# Substitutions in a nanobody against a bacterial phosphatase domain

A lone tryptophan sits at one edge of this binding site, beside a largely helical surface of aliphatic and charged side chains. The target is a bacterial protein containing a phosphotyrosine protein phosphatase I domain, and the binder is a 122-residue nanobody. Every complex here is modelled, so structures and binding outcomes are predictions rather than measurements.

Target sequence: MTNLLFICSRNQWRSPTAEMIWRRRPGFAARSAGTSPNARKPVSPADIRWADVILVMERKHQQRLLAQFARLLEHKRLHVLDIPDDYHYMDPELVLILEAAVAPHLAQEP

Starting nanobody: AVQLQASGGGFVQPGGSLRLSCAASGFTSRPDATGWFRQAPGKEREFVSAIDTVGGRTYYADSVKGRFTISRDNSKNTVYLQMNSLRAEDTATYYCAAVQKDSETGRLKVYWGQGTQVTVSS

The two are predicted to dock like this:
Amino acid sequence: MTNLLFICSRNQWRSPTAEMIWRRRPGFAARSAGTSPNARKPVSPADIRWADVILVMERKHQQRLLAQFARLLEHKRLHVLDIPDDYHYMDPELVLILEAAVAPHLAQEP
Amino acid sequence: AVQLQASGGGFVQPGGSLRLSCAASGFTSRPDATGWFRQAPGKEREFVSAIDTVGGRTYYADSVKGRFTISRDNSKNTVYLQMNSLRAEDTATYYCAAVQKDSETGRLKVYWGQGTQVTVSS
């Protein structure tokens, strides 16, 4: 079981879409959260501890996580997907883009 | 120029089968992922299935899982959708799409093919 944590700013579109895709795949558990205190689900230390791999949509999300949770992230795998805020929840293009962006990081699981 | 050519649509009775093909040309390397989408009249385009380049992992919408199979022929740069146990609600225009990193921006970009019509009717 590999625990995936998907992060964007508000946790409304990009990261919940990624969560929906991967929570249905055998061998994975998925959560999503946002870096904004006003997000639908703001990211918590428990989410970070739970995660085996953290996948953030943009570099600014990585920067925000490191600023707030540096010690918890010390040995965590964290990857930036470079997916802009141009999509609504379950947008068909977003689904395909997430498949392409996330897959390379899963092939590196020890 | 990048092109995706979708083919294999047609008329079929309920319970029948069709195989769609999506042939890619003009890409400098294999797409990072290729997928199938469909749009019925009066509805929004919806995701059907996808296959990624790394490891060949496949994904399916719940409505088609167990009935449709996506596959890839690397030598022909072609992706197939085998559609079995077809139902009237599978009637739609089917589109293939591919994702590749844009060399100019470094971001993933979606390329769409033309649609192929699938009609399931008695």
């Amino acid at each position: 079981m590999t625990n995936l944590l998907f992060i964007c700013s508000r946790n409304q579109w990009r990261s919940p879409t990624a969560e929906m895709i991967w929570r249905r795949r055998p061998g994975f558990a998925a959560r999503s959260a946002g870096t904004s205190p006003n997000a639908r689900k703001p990211v918590s230390p428990a989410d970070i501890r739970w995660a085996d791999v953290i996948l953030v949509m943009e570099r600014k999300h990585q920067q925000r996580l490191l600023a707030q949770f540096a010690r918890l992230l010390e040995h965590k795998r964290l990857h930036v997907l470079d997916i802009p805020d141009d999509y609504h929840y379950m947008d068909p293009e977003l689904v395909l883009i997430l498949e392409a962006a996330v897959a390379p990081h899963l092939a590196q699981e020890p | 120029a990048v092109q995706l050519q979708a083919s294999g649509g047609g008329f079929v009775q309920p319970g029948g089968s069709l195989r769609l093909s999506c042939a890619a040309s003009g890409f400098t390397s294999r797409p990072d992922a290729t997928g199938w989408f469909r749009q019925a009249p009066g509805k929004e385009r919806e995701f059907v299935s996808a296959i990624d380049t790394v490891g060949g992992r496949t994904y399916y919408a719940d409505s088609v899982k167990g009935r449709f199979t996506i596959s890839r022929d690397n030598s022909k740069n072609t992706v197939y959708l085998q559609m079995n146990s077809l139902r009237a609600e599978d009637t739609a225009t089917y589109y293939c799409a591919a994702v590749q990193k844009d060399s100019e921006t470094g971001r993933l970009k979606v390329y769409w093919g033309q649609g192929t019509q699938v009609t399931v009717s008695s």

Numbering is sequential along each chain and follows no antibody scheme. Each design is made from, and compared with, the best so far, called the working design.

## CDR3 position 110 and CDR2 position 57

Design 1. Assume the binder's valine 110 is changed to isoleucine. Is binding predicted to drop?

Result: Yes, it is predicted to drop sharply. Val110 rests against target Glu93 and Ile97. Isoleucine adds only a methylene group, yet the variant has no reliably modelled position on the target, leaving no contacts to explain the loss. The start remains the working design.

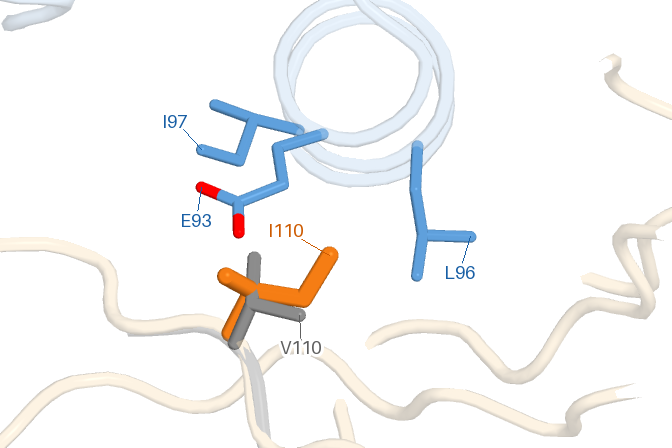
Valine 110 to isoleucine, with the old side chain gray, the new one orange, and target Glu93, Leu96 and Ile97 blue. In every panel, a dashed line is a polar contact in that particular model; the description keeps to bonds found in a majority of the models.

Design 2. Do arginine 57 to phenylalanine and valine 110 to isoleucine together tighten or loosen the modelled complex?

Result: They are predicted to tighten it, and both enter the working design. Arg57 touches target Leu106, whereas Phe57 lies against Trp22, Arg25, Phe28 and Ala103. Ile110 keeps valine's partners, while binder Trp112 loses its hydrogen bond to target Glu93.

Only Phe57 separates this design from the previous one, so it accounts for the recovery. A ring plausibly suits the target's aromatic residues and avoids placing a positive charge near Arg25.

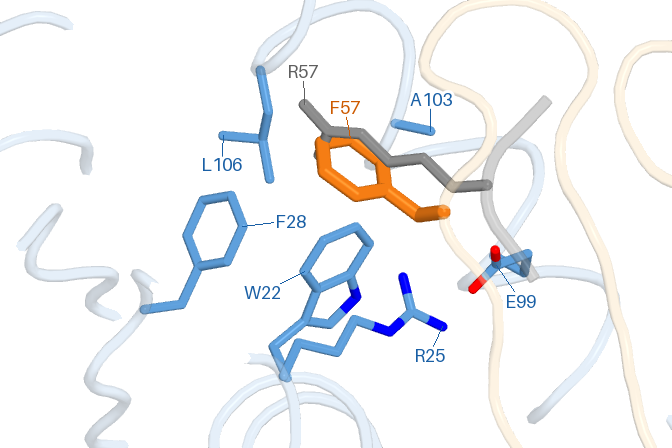
Arginine 57 to phenylalanine, near target Trp22, Arg25, Phe28, Ala103 and Leu106.

## Across the central helix

Design 3. What is the expected outcome of alanine 33 to serine combined with isoleucine 110 to valine?

Result: Binding is likely much impaired, and neither substitution is kept. Ala33, in CDR1, sits against target Glu99 and Ala100, and Ile110 meets the same helix at Glu93 and Ile97. The variant cannot be placed with confidence, and the loss cannot be assigned to either change alone.

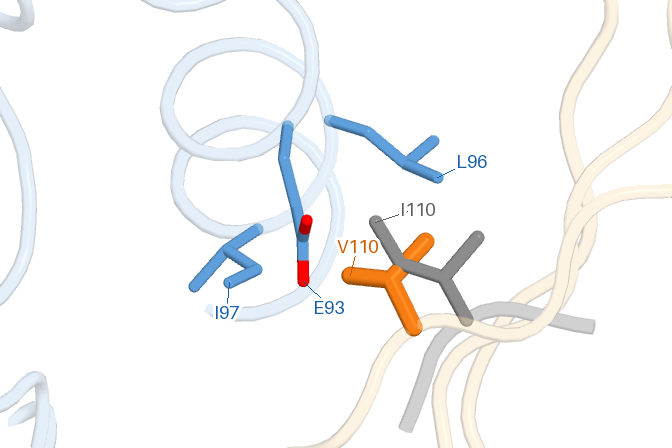
Isoleucine 110 to valine, beside target Glu93, Leu96 and Ile97.

Design 4. What is the net effect on predicted binding of alanine 97 to leucine?

Result: A large predicted loss, so alanine stays. The binder's Ala97, at the base of CDR3, only grazes target Leu96. No dependable complex emerges with leucine, perhaps because there is too little room for its branched side chain.

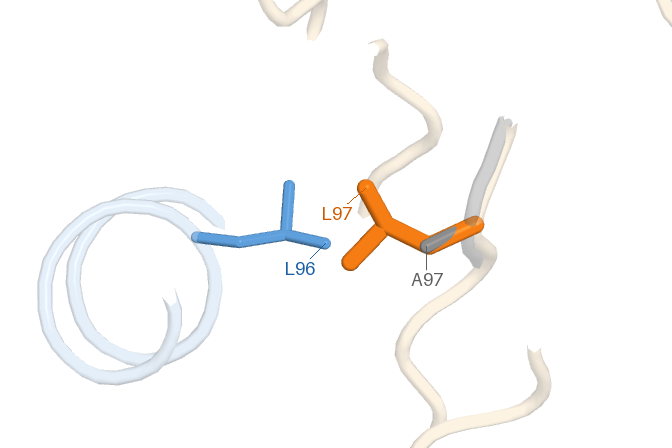
Alanine 97 to leucine, laid onto the earlier design's pose next to target Leu96.

Design 5. Suppose isoleucine 51 to histidine and phenylalanine 57 to glutamate are introduced in CDR2. Is binding predicted to drop?

Result: Yes, a steep drop is predicted, and both are discarded. Ile51 scarcely reaches target Glu99, while Phe57 covers the patch around target Trp22. Replacing that ring with a charge could be costly, and histidine could disturb the loop, but the variant's placement is uncertain and the effects are not separated.

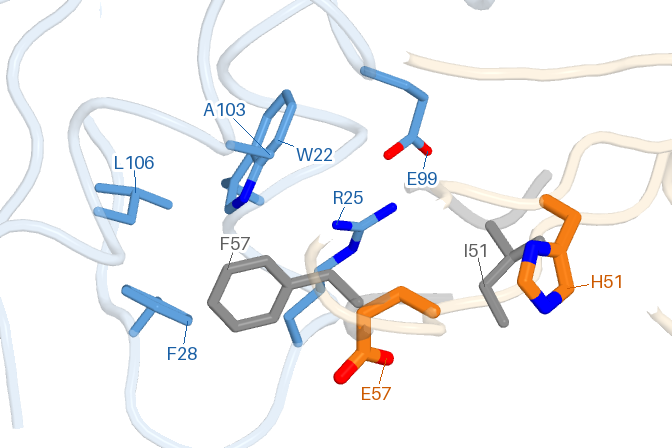
Phenylalanine 57 to glutamate and isoleucine 51 to histidine, with target Trp22, Arg25, Phe28 and Glu99.

Design 6. In the model, does leucine 108 to phenylalanine tighten or loosen the complex?

Result: It tightens the modelled complex, and Phe108 is carried forward. Leu108, in CDR3, contacts target Ile97, Ala100 and Ala101. The ring keeps these and also reaches Ile83, suggesting that it fills this hydrophobic surface more completely. Elsewhere, binder Lys101 gains a salt bridge to target Asp82, and binder Ala50 meets target Glu99.

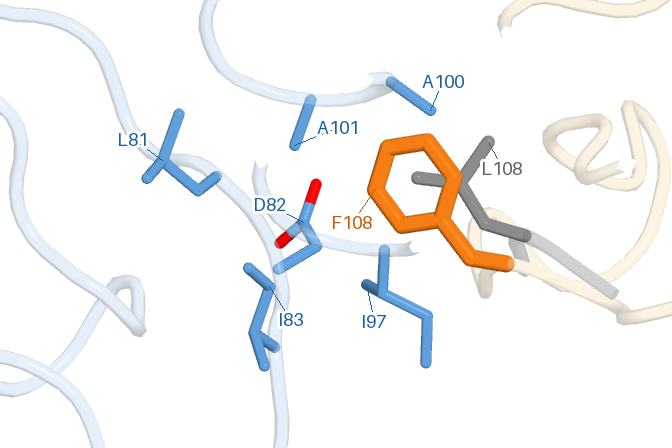
Leucine 108 to phenylalanine, among target Ile83, Ile97, Ala100 and Ala101.

## CDR2 and the base of CDR3

Design 7. How is phenylalanine 57 to aspartate expected to compare with the working design?

Result: Binding is likely comparable, and Phe57 stays. The ring here touches target Trp22, Phe28, Ala103 and Leu106, whereas aspartate merely brushes Arg25. Binder Val54 gains contact with target Pro104, but the contacts do not really explain why losing the ring costs so little.

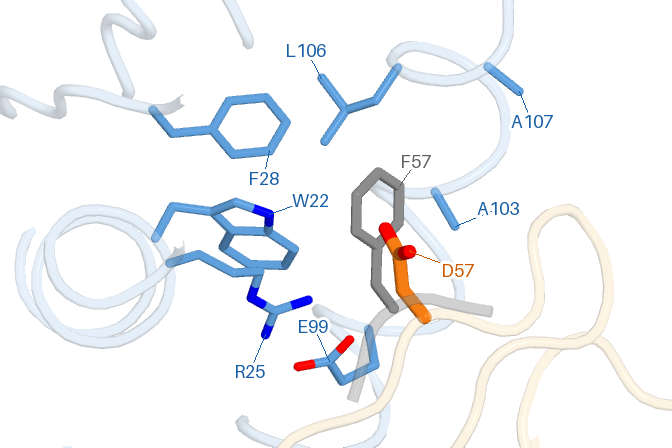
Phenylalanine 57 to aspartate, near target Trp22, Arg25, Phe28 and Leu106.

Design 8. What net effect does alanine 50 to tyrosine have on computed binding?

Result: A large computed loss, so Ala50 is retained. Its methyl group lies against target Glu99. The tyrosine variant has no trustworthy bound arrangement, possibly because the ring crowds the helix.

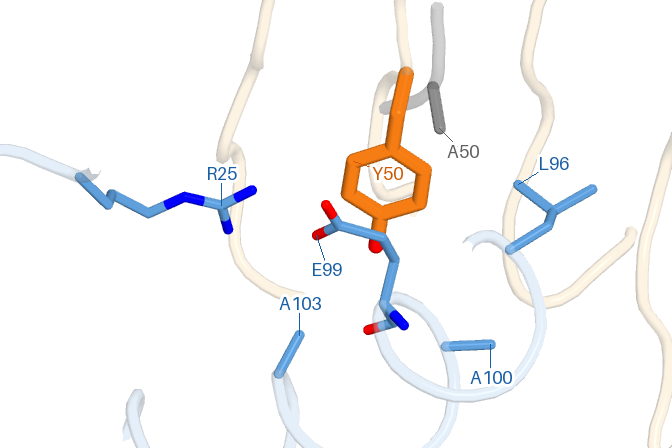
Alanine 50 to tyrosine, with target Arg25, Leu96, Glu99 and Ala100.

Design 9. Assume phenylalanine 57 to methionine is paired with alanine 97 to tyrosine. Is binding predicted to drop?

Result: Yes, it is predicted to fall a long way, and neither is kept. The pair removes the ring facing target Trp22 and adds bulk near target Leu96, and no reliable complex results. Crowding at binder position 97 would fit the leucine outcome, though methionine may also contribute.

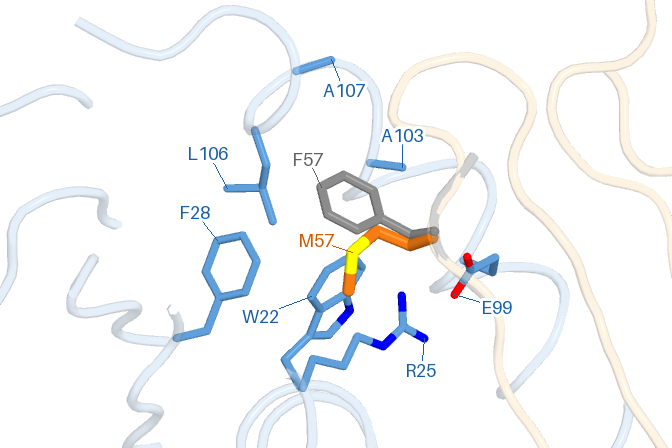
Phenylalanine 57 to methionine, laid onto the earlier design's pose near target Trp22, Phe28, Ala103 and Leu106.

Design 10. Does isoleucine 110 to arginine tighten or loosen the modelled complex?

Result: It is predicted to loosen it, so Ile110 stays. Arginine forms a salt bridge with target Glu93 but gives up Ile97. Binder Val99 also loses target Ala100, and binder Phe108 loses target Ile83. The new charge pair apparently cannot repay the hydrophobic packing lost across CDR3.

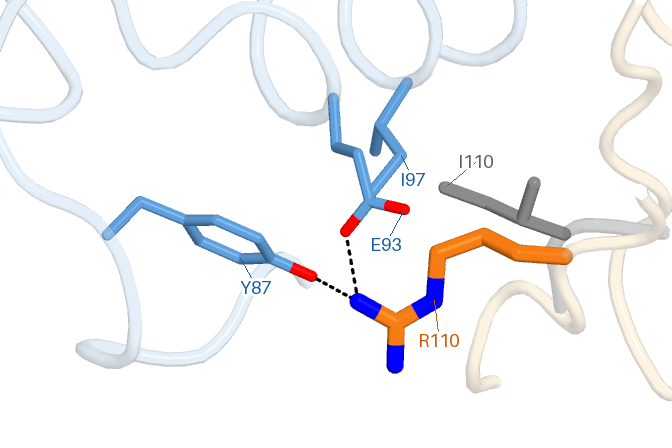
Isoleucine 110 to arginine, beside target Tyr87, Glu93 and Ile97.

## From target Ala107 back to Glu93

Design 11. What binding outcome is expected from glycine 55 to phenylalanine?

Result: Binding is likely improved, and Phe55 joins the working design. Gly55, in CDR2, hardly meets target Ala107, while the ring spreads over Ala103, Leu106 and Ala107, probably burying more nonpolar surface. Its neighbours adjust: binder Val54 gains target Ala103 and Pro104, and Phe57 trades Ala103 and Leu106 for Arg25.

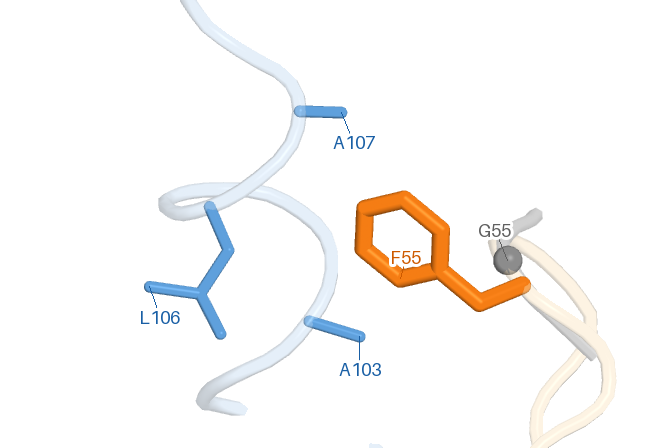
Glycine 55 to phenylalanine, with target Ala103, Leu106 and Ala107.

Design 12. What is the predicted net effect of alanine 33 to histidine?

Result: A large loss in predicted binding, so alanine remains. Ala33 lies directly against target Glu99 and Ala100, where an imidazole ring may not fit. The variant finds no convincing placement with which to check this.

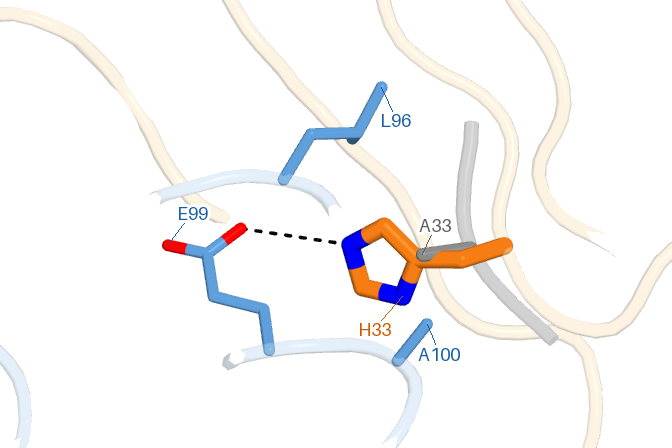
Alanine 33 to histidine, facing target Leu96, Glu99 and Ala100.

Design 13. Suppose isoleucine 110 to valine is introduced alone. Is binding predicted to drop?

Result: Yes, it is predicted to drop, and Ile110 is kept. Both side chains touch target Glu93 and Ile97, and valine even restores the hydrogen bond from binder Trp112 to Glu93. The preference is the reverse of that in design 1, so it seems to depend on the rest of the binder in a way the contacts do not explain.

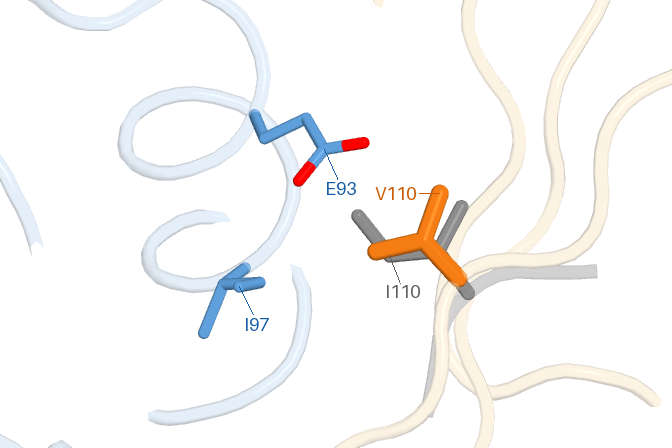
Isoleucine 110 to valine, next to target Glu93 and Ile97.

## The CDR2 edge of the site

Design 14. In the model, does phenylalanine 57 to glutamate tighten or loosen the complex?

Result: It greatly loosens the modelled complex, so Phe57 stays. The ring's packing against target Trp22, Arg25 and Phe28 shrinks to a glancing contact with Arg25. Lost packing and negative charge cannot be the whole explanation, since aspartate is tolerated in design 7. Glutamate's extra length or the presence of Phe55 may matter.

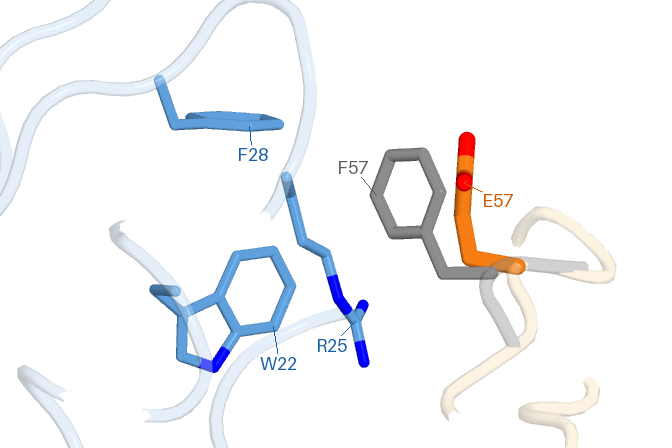
Phenylalanine 57 to glutamate, by target Trp22, Arg25 and Phe28.

Design 15. How is phenylalanine 55 to leucine expected to fare against the working design?

Result: Binding is likely comparable, and Phe55 is retained. Leucine keeps target Ala103 and Ala107 but misses Leu106, while binder Asp52 and Tyr59 pick up target Ala103 and Glu99, respectively. Hydrophobic bulk seems sufficient here, with or without a ring.

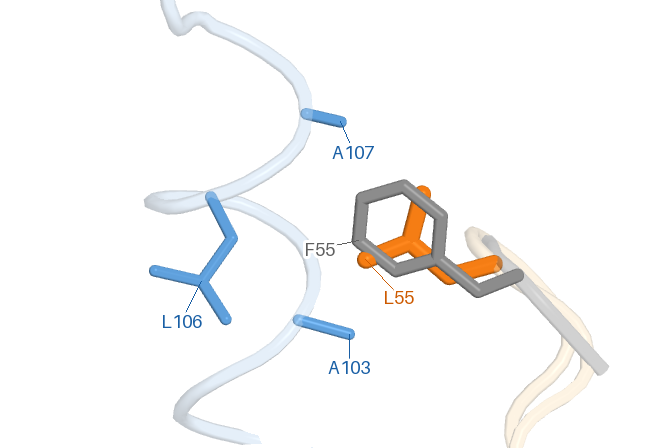
Phenylalanine 55 to leucine, alongside target Ala103, Leu106 and Ala107.

Design 16. What is the net effect on modelled binding of tyrosine 59 to leucine?

Result: Essentially no net effect is predicted, and Tyr59 stays. Tyrosine touches target Ile21 and Val95, and leucine keeps only Ile21. Binder Phe108 also loses target Ala100. The level outcome suggests that neither the ring nor the hydroxyl is essential at position 59.

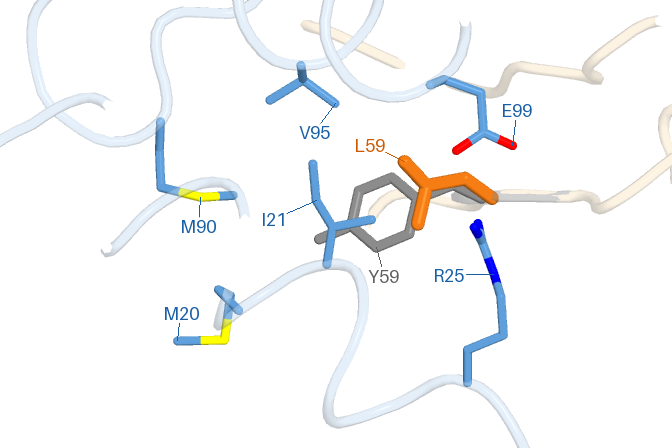
Tyrosine 59 to leucine, near target Ile21, Arg25, Val95 and Glu99.

## The whole interface

The best overall is design 11, which carries Phe55, Phe57, Phe108 and Ile110. It is predicted to bind far better than the start, and its interface is modelled with confidence.

Final nanobody: AVQLQASGGGFVQPGGSLRLSCAASGFTSRPDATGWFRQAPGKEREFVSAIDTVFGFTYYADSVKGRFTISRDNSKNTVYLQMNSLRAEDTATYYCAAVQKDSETGRFKIYWGQGTQVTVSS

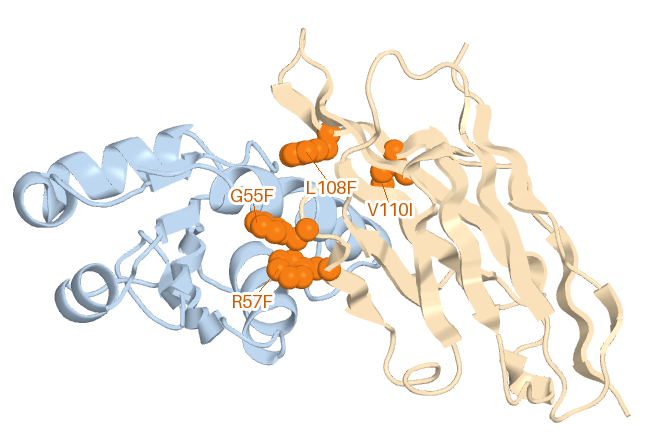
The final complex, with the target pale blue, the binder pale orange, and side chains that differ from the start as orange spheres.

The predictions favor hydrophobic coverage by both CDR2 and CDR3. In CDR2, that means phenylalanine or leucine at 55 over target Ala103 and Ala107, and phenylalanine at 57 against Trp22, Arg25 and Phe28, although aspartate matches it when position 55 is glycine. Position 59 accepts tyrosine or leucine. In CDR3, they favor phenylalanine at 108, reaching target Ile83, and, alongside these aromatic residues, isoleucine at 110 against Ile97. Modelled salt bridges join binder Asp62, Lys101 and Arg107 to target Arg24, Asp82 and Asp86, respectively, though no substitution tests them.

The predictions also favor keeping alanine at binder positions 33, 50 and 97, which face the central helix. The changes to avoid are bulky side chains at those positions, glutamate at 57, and arginine at 110, where a salt bridge comes at the expense of packing.